Stepwise redesign of a minibinder against a DUF5110 domain-containing protein

The target is a DUF5110 domain-containing protein from Rhabditida.
Target sequence: MREDPITLYIATNAKGDFANGTIYLDDGETYSYKKGEYAYWGIIFKKEHDYLHTIINKNLDKKGTLDSDIQIDKIIIRGAKFYPRTAHIYLDDFNPEPLDFEHDRETHVMEIKSPNAYITRDFRIDLHS
Starting binder sequence: QEPPYLGLILAFRPDGDPLVDFNFYDDLNLRLYRERAGDDPETLLEFNDASYEENKKEIREIFSEPATEEKYERFMERFDEQYERFRERLSQ
The structures and outcomes described here were all computed: every reported effect on binding comes from a model's score of the interface, not from an experiment.

The first step tested I9A + D21K, one mutation in the binder's strand 1 and one in a loop. It would seem that the pair left predicted affinity for the target far lower. In the starting design, I9 lay against target residues L8, I10, A19, N20, I43 and I44 and paired backbone to backbone with N20, while D21 rested on target Y24. The mutant could not be placed reliably at either position, so its contacts cannot be read. Losing greasy bulk at 9 may have contributed, but the step does not separate it from the charge reversal at 21. The starting design stayed the incumbent.

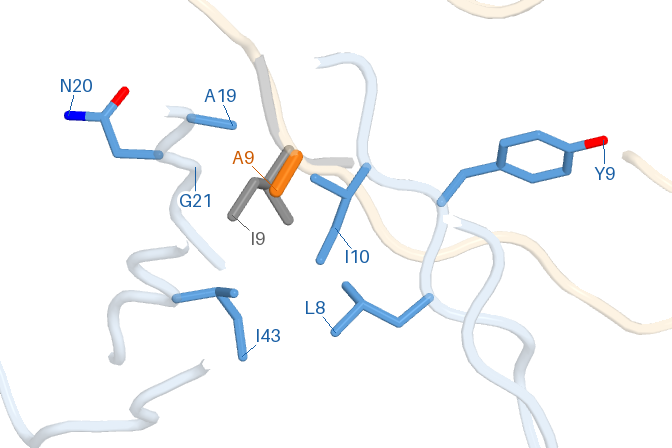
Close-up of I9A, with the old side chain in gray, the new one in orange and target residues, including L8, I10, N20 and I43, in blue. In every panel, a dashed line is a polar contact in that particular model; some don't hold up in repeat predictions, and the text doesn't count them.

The next step combined F22H, in a loop, with L28F, in helix 1. Benchmarked against the incumbent, the variant ranked higher for predicted binding. F22 had made no steady contact, and H22 only grazed target T22 and I23. L28 had touched target L60 alone, whereas F28 reached T22, G42, I44 and L60. A larger, aromatic side chain probably covered more of this mostly nonpolar patch, though the two mutations were not tested apart. The binder's R13 lost its salt bridge with target E3. Both mutations were carried forward.

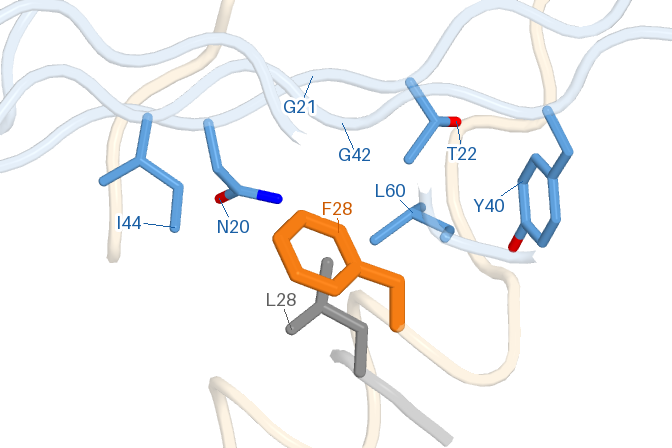
Close-up of L28F beside target residues T22, G42, I44 and L60.

P66V followed, a single mutation in helix 2. Regarding the target, the variant was predicted to be a better binder than the incumbent. P66 had no steady partner, while V66 settled against target Y9. Nearby, the binder's I62 and E65 both picked up target R78, E65 through a salt bridge, and G7 gained a backbone pairing with N20. A small nonpolar side chain plausibly suits the face of a tyrosine. As the only mutation in the step, P66V owns the gain, and it became part of the incumbent.

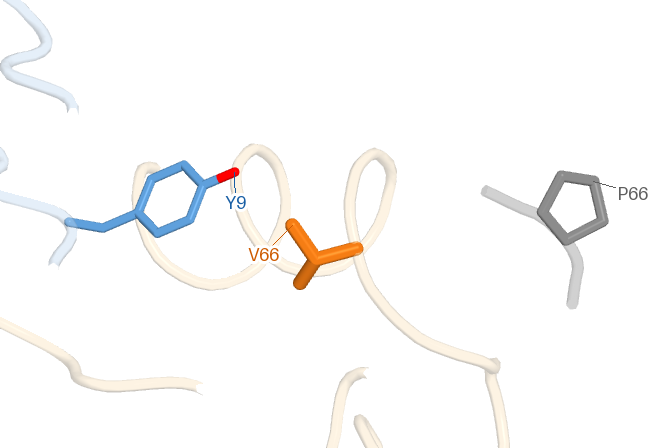
Close-up of P66V beside target Y9, with the old binder laid onto the new pose.

The step after that paired D21I, in the loop, with E61R, in helix 2. The variant's predicted affinity probably stayed level with the incumbent's. D21 had paired with target Y24 through its backbone and rested on it, with the target's own acidic D26 close by; I21 moved to T22 instead. R61 lay against target R78, a residue of the same charge, where E61 had made only a glancing contact. Relief from one like-charge contact may have offset the creation of another, but the pair cannot show this. The incumbent was kept.

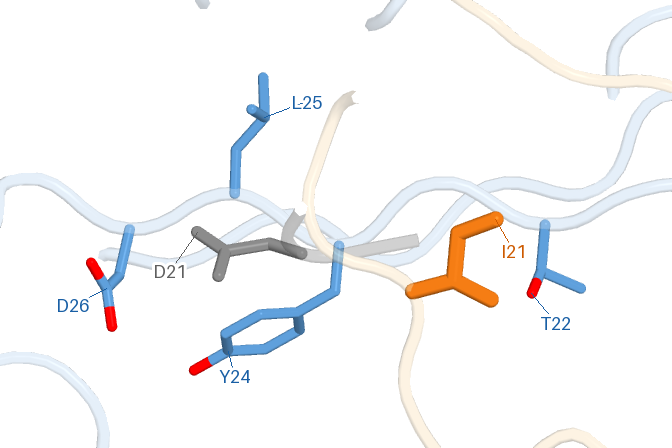
Close-up of D21I, with target residues T22, Y24, L25 and D26 drawn.

H22F + F28W revisited the loop and helix 1 positions changed earlier, returning 22 to its starting residue. Introducing the pair was predicted to raise binding to the target. H22 gave up its contact with target I23, and F22 had no steady one. F28 had touched T22, I44 and L60; W28 covered those and added N20 and G42. The wider aromatic surface of tryptophan is a likely reason, though the two mutations came together. The binder's E65 also gained a hydrogen bond to target Y9. Both mutations were carried forward, so the incumbent now held F22, W28 and V66.

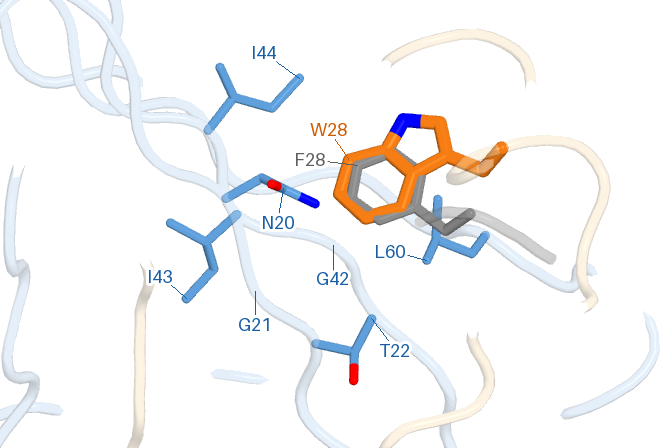
Close-up of F28W among target residues N20, T22, G42, I44 and L60.

Y5I + N29H came next, the first in the loop before strand 1 and the second in helix 1. It would seem that this pair left predicted affinity for the target lower. Y5 had rested on target N13 and A14, with its side chain hydrogen-bonded to the backbone of A14; I5 kept only the bond from its own backbone to N13. N29 had a hydrogen bond to target N20, which H29 merely brushed. The loss of polar contacts at both positions may explain the drop, without showing which mattered more. The incumbent was unchanged.

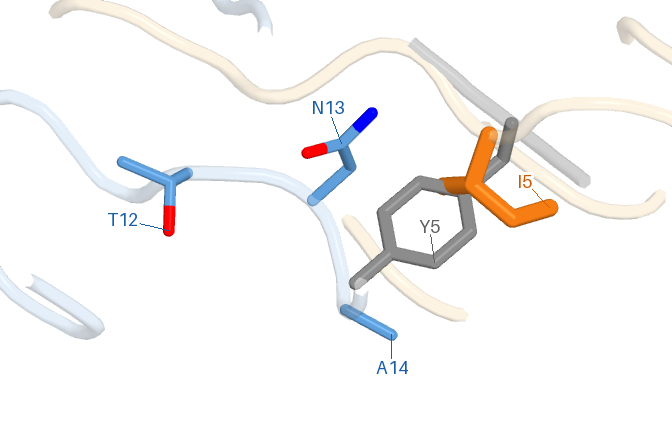
Close-up of Y5I beside target residues T12, N13 and A14.

Y5S then tested the same loop position alone. Benchmarked against the incumbent, the variant ranked equally for predicted binding. S5 lost the tyrosine's packing on target N13 and A14 and its side-chain bond to A14, keeping the backbone bond to N13. G7 also lost its pairing with target N20. Since so much contact went at no predicted cost, the tyrosine side chain was probably not essential, and the contacts do not explain why. The incumbent kept Y5.

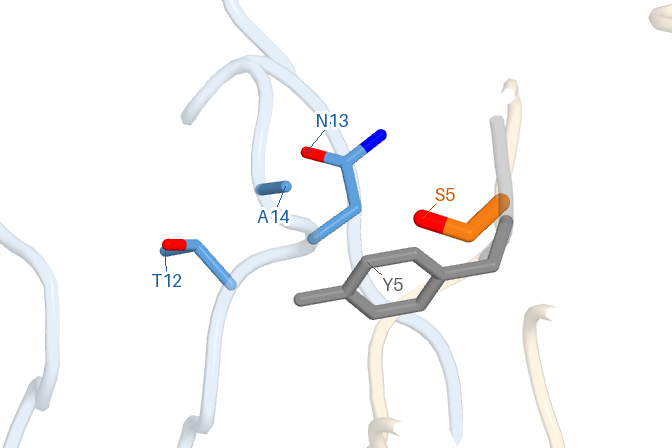
Close-up of Y5S beside target residues T12, N13 and A14.

W28E + L32I placed two mutations in helix 1. Regarding the target, the variant was predicted to be as good a binder as the incumbent. E28 kept only L60 of the five target residues that W28 had covered, while I32 held the same neighbors as L32, F18 and N20. Leucine and isoleucine are similar in size and greasiness, so the second swap was plausibly mild. The contacts do not account for the apparent tolerance of a charged residue at 28. The incumbent was retained.

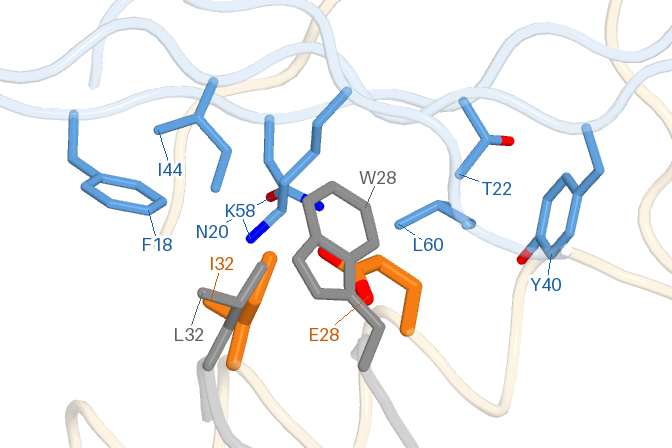
Close-up of W28E and L32I, with target residues F18, N20, I44, K58 and L60 among those drawn.

R36Y + E58P changed one residue in each helix. The variant's affinity was predicted to stay about level with the incumbent's. R36 had formed a salt bridge with target D17 and lain on F18; Y36 kept both neighbors, hydrogen-bonding to D17 and also to N13. P58 held on to target A11 but lost E58's salt bridge with R78, a partner that the binder's E61 took up instead. New polar contacts may have made up for the lost salt bridges. Neither mutation was carried forward.

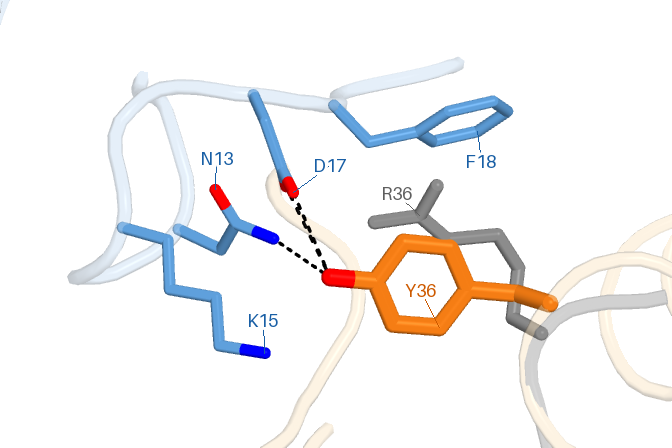
Close-up of R36Y beside target residues N13, K15, D17 and F18.

I9A returned in the next step, this time with W28E, joining a strand 1 mutation to one in helix 1. Introducing the pair was predicted to leave binding to the target intact. A9 kept its backbone pairing with target N20 but touched only I43 of I9's six neighbors, and E28 again kept only L60. G7 lost its backbone pairings with F18 and N20. With so much contact gone, the contacts do not explain the level result. It does suggest that I9A alone need not be ruinous, although the first step had tried it in a different background. The incumbent stood.

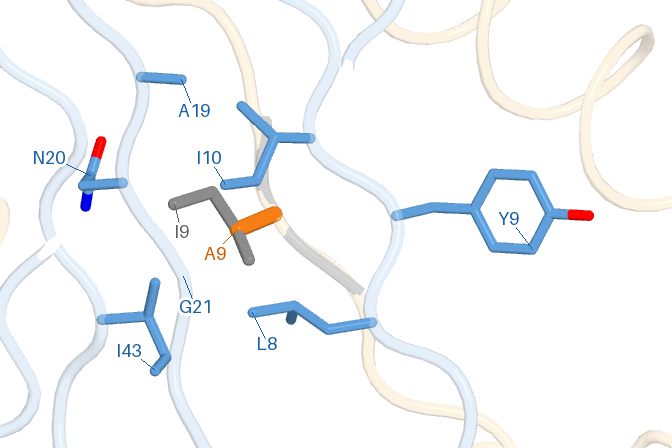
Close-up of I9A, with target residues L8, I10, A19, N20 and I43 among those drawn.

W28T + R36N again altered two helix 1 positions. It would seem that the pair left predicted affinity for the target far lower. Neither T28 nor N36 found a steady partner, so the tryptophan's contacts and the arginine's salt bridge with target D17 both vanished. The binder's L6 and A11 also came away from target F18 and I23. Shorter side chains probably could not span the gap to the target, but the step does not divide the loss between them. The incumbent was unchanged.

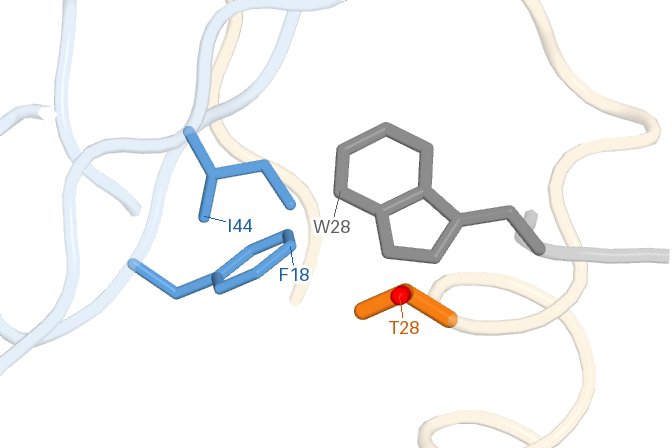
Close-up of W28T, with target residues F18 and I44 drawn and the old binder laid onto the new pose.

W28F + V66A trimmed one side chain in each helix. Benchmarked against the incumbent, the variant ranked lower for predicted binding. F28 kept target I44 and L60 but lost N20, T22 and G42. A66 still rested on Y9, as V66 had. Both replacements were nonpolar but smaller, so reduced coverage is a reasonable explanation, with the shares unknown. The incumbent remained in place.

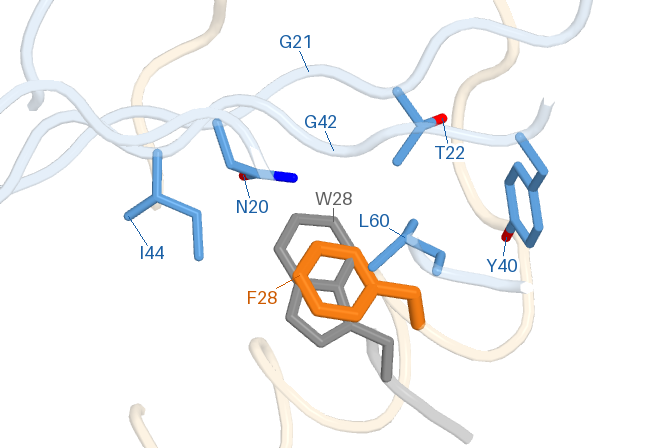
Close-up of W28F, with target residues N20, T22, G42, I44 and L60 among those drawn.

F24L was a single mutation in the loop leading to helix 1. Regarding the target, the variant was predicted to be about as good a binder as the incumbent. F24 had no steady contact, whereas L24 lay against target Y24, Y33 and Y40 and formed a backbone hydrogen bond to Y40. The binder's Y25 also gained a contact with T22. Why these additions brought no predicted benefit is not evident from the contacts. F24 stayed in the incumbent.

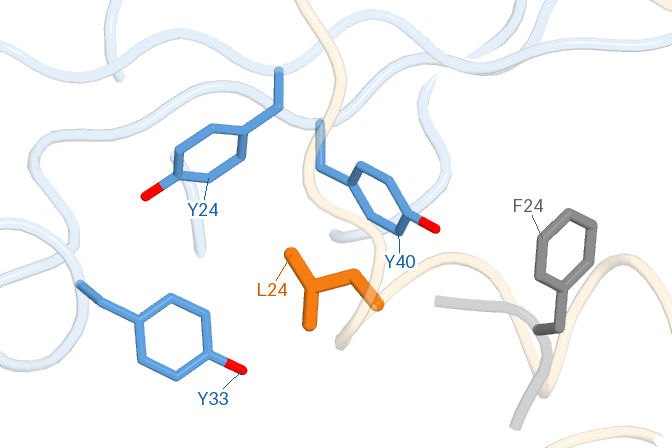
Close-up of F24L beside target residues Y24, Y33 and Y40, with the old binder laid onto the new pose.

G7T + W28L joined a strand 1 mutation to one in helix 1. The variant's predicted affinity probably sank far below the incumbent's. G7 had paired through its backbone with target F18 and N20; T7 instead touched T12 and N13, and its side chain bonded to the backbone of F18. Neighboring Y5 lost its contacts with N13 and its bond to A14, while L28 kept only L60. Glycine has no side chain, so the added bulk may have disturbed this edge, but L28 could share the blame. The incumbent was kept.

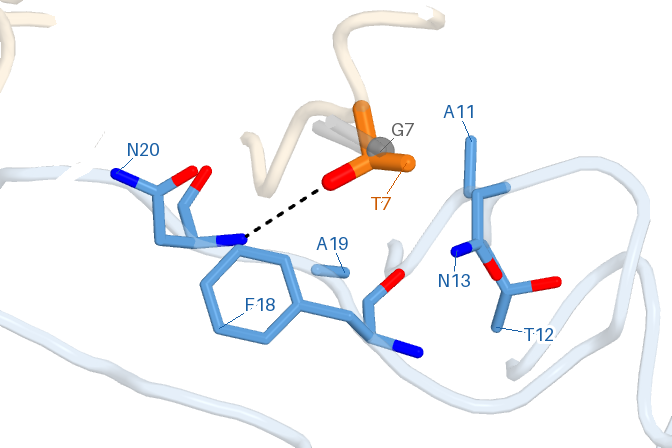
Close-up of G7T, with target residues T12, N13, F18 and N20 among those drawn.

R13G + V20P changed two loop positions. Introducing the pair was predicted to lower binding to the target. R13 had formed a salt bridge with target E3, and G13, having no side chain, only skimmed P5 and I6. V20 had barely met T22 and Y24, and P20 kept just a trace of Y24. Losing the opposite-charge partner for E3 is a plausible cause, though G7 and A11 lost target contacts too and the mutations were not separated. The incumbent did not change.

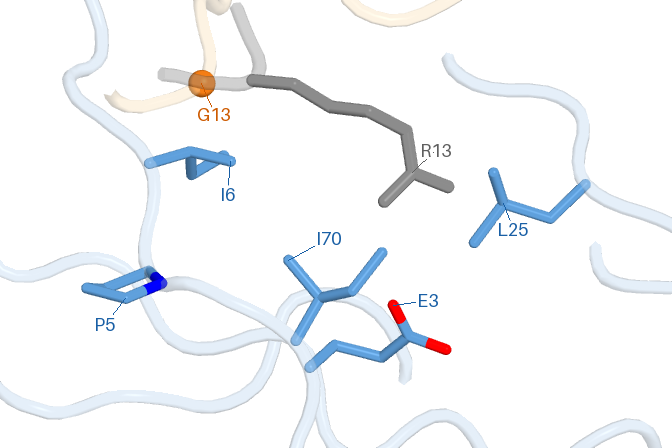
Close-up of R13G beside target residues E3, P5, I6, L25 and I70.

L8N + F12H put two polar side chains into strand 1. It would seem that the pair left predicted affinity for the target far lower. L8 had paired through its backbone with target A11, and F12 had paired with T7 while resting on Y9. The model could not place the mutant with any confidence, so no new contacts can be described. Replacing two greasy residues with polar ones may have unsettled the strand, with no way to tell which did more. The incumbent stayed.

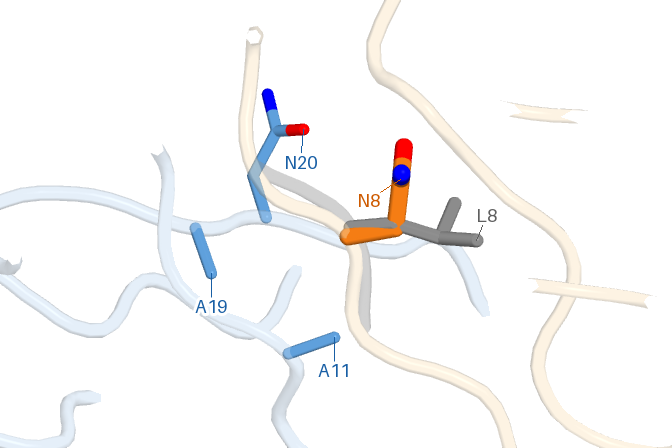
Close-up of L8N, with target residues A11, A19 and N20 drawn.

F12Y tested the end of strand 1 by itself. Benchmarked against the incumbent, the variant ranked far lower for predicted binding. Y12 kept both of F12's contacts, the backbone pairing with target T7 and the packing on Y9. The losses lay elsewhere: Y5 dropped its backbone bond to N13, and G7 its pairings with F18 and N20. The added hydroxyl is polar and may fit poorly here, but the contacts at 12 do not themselves explain so large a fall. F12 was retained.

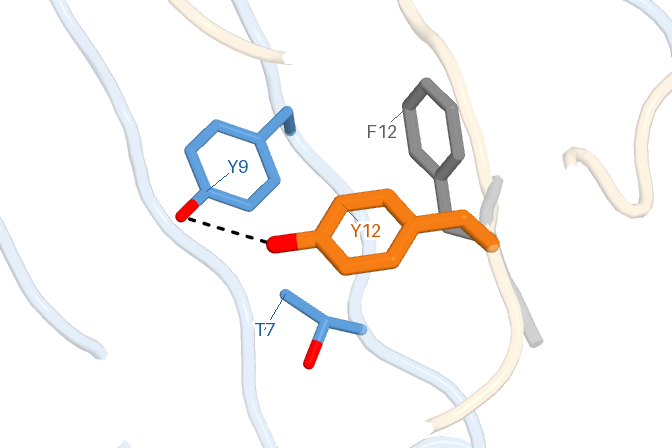
Close-up of F12Y beside target residues T7 and Y9.

I9F + D21E enlarged one side chain in strand 1 and one in the loop. Regarding the target, the variant was predicted to be a worse binder than the incumbent. F9 kept all of I9's neighbors and added F45, but lost the backbone pairing with N20. E21 still touched Y24, adding L25 and a backbone pairing. G7 and A11 gave up contacts with target F18 and I23. Phenylalanine's extra bulk may have cost the strand some of its pairing, though E21 cannot be excluded. The incumbent was unchanged.

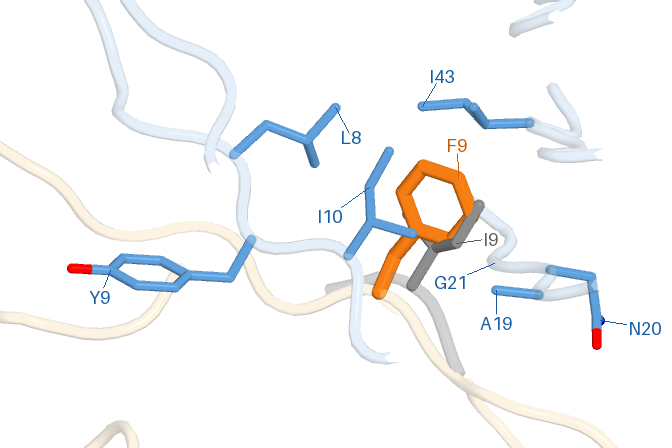
Close-up of I9F, with target residues L8, I10, A19, N20 and I43 among those drawn.

L32F + V66D changed one residue in each helix. The variant's predicted affinity probably sank below the incumbent's. F32 kept target F18 and N20 and added I44, while D66 lost V66's contact with Y9. Y5 and G7 also lost backbone bonds to the target. A charged side chain is a poor match for the nonpolar contact V66 had made, which may be the reason, but F32 was not tested alone. The incumbent was kept.

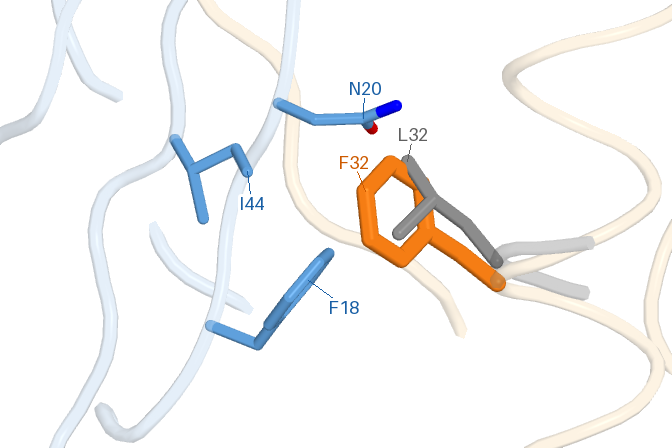
Close-up of L32F beside target residues F18, N20 and I44.

The best design overall was therefore the incumbent set by H22F + F28W, which differs from the start by L28W and P66V and was predicted to bind far better.
Final binder sequence: QEPPYLGLILAFRPDGDPLVDFNFYDDWNLRLYRERAGDDPETLLEFNDASYEENKKEIREIFSEVATEEKYERFMERFDEQYERFRERLSQ

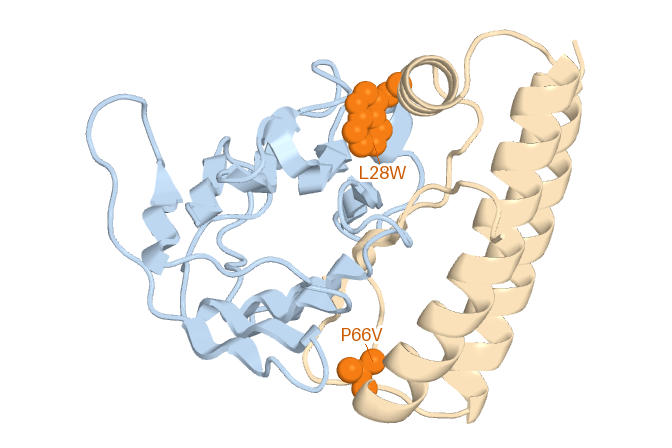
The whole final complex, with the target in pale blue, the binder in pale orange and the side chains that differ from the start as orange spheres.

What the predictions favor for this target is a binder strand paired with the target's edge and backed by two helices. In strand 1, position 12 wants phenylalanine: even tyrosine was predicted to be far worse. Position 9 sits among nonpolar target residues and suits isoleucine, though alanine held level in one pairing. Glycine at 7 is the cautious choice, since threonine was tried only alongside W28L. On helix 1, position 28 faces T22, G42, I44 and L60, and larger aromatics accompanied both gains there. Tryptophan is not proven essential, because glutamate held level in two pairs, while threonine, leucine and phenylalanine all appeared in weaker ones. Leucine or isoleucine serves at 32, and position 36 wants a side chain able to reach D17, as arginine and tyrosine do. On helix 2, valine at 66 is the best supported choice against Y9; proline was worse, and alanine and aspartate appeared only in weaker pairs. R13, opposite E3, is worth keeping. Position 5 tolerated serine. Above all, the predictions advise against disturbing strand 1 with polar or bulkier side chains, and against shortening positions 28 and 36 together.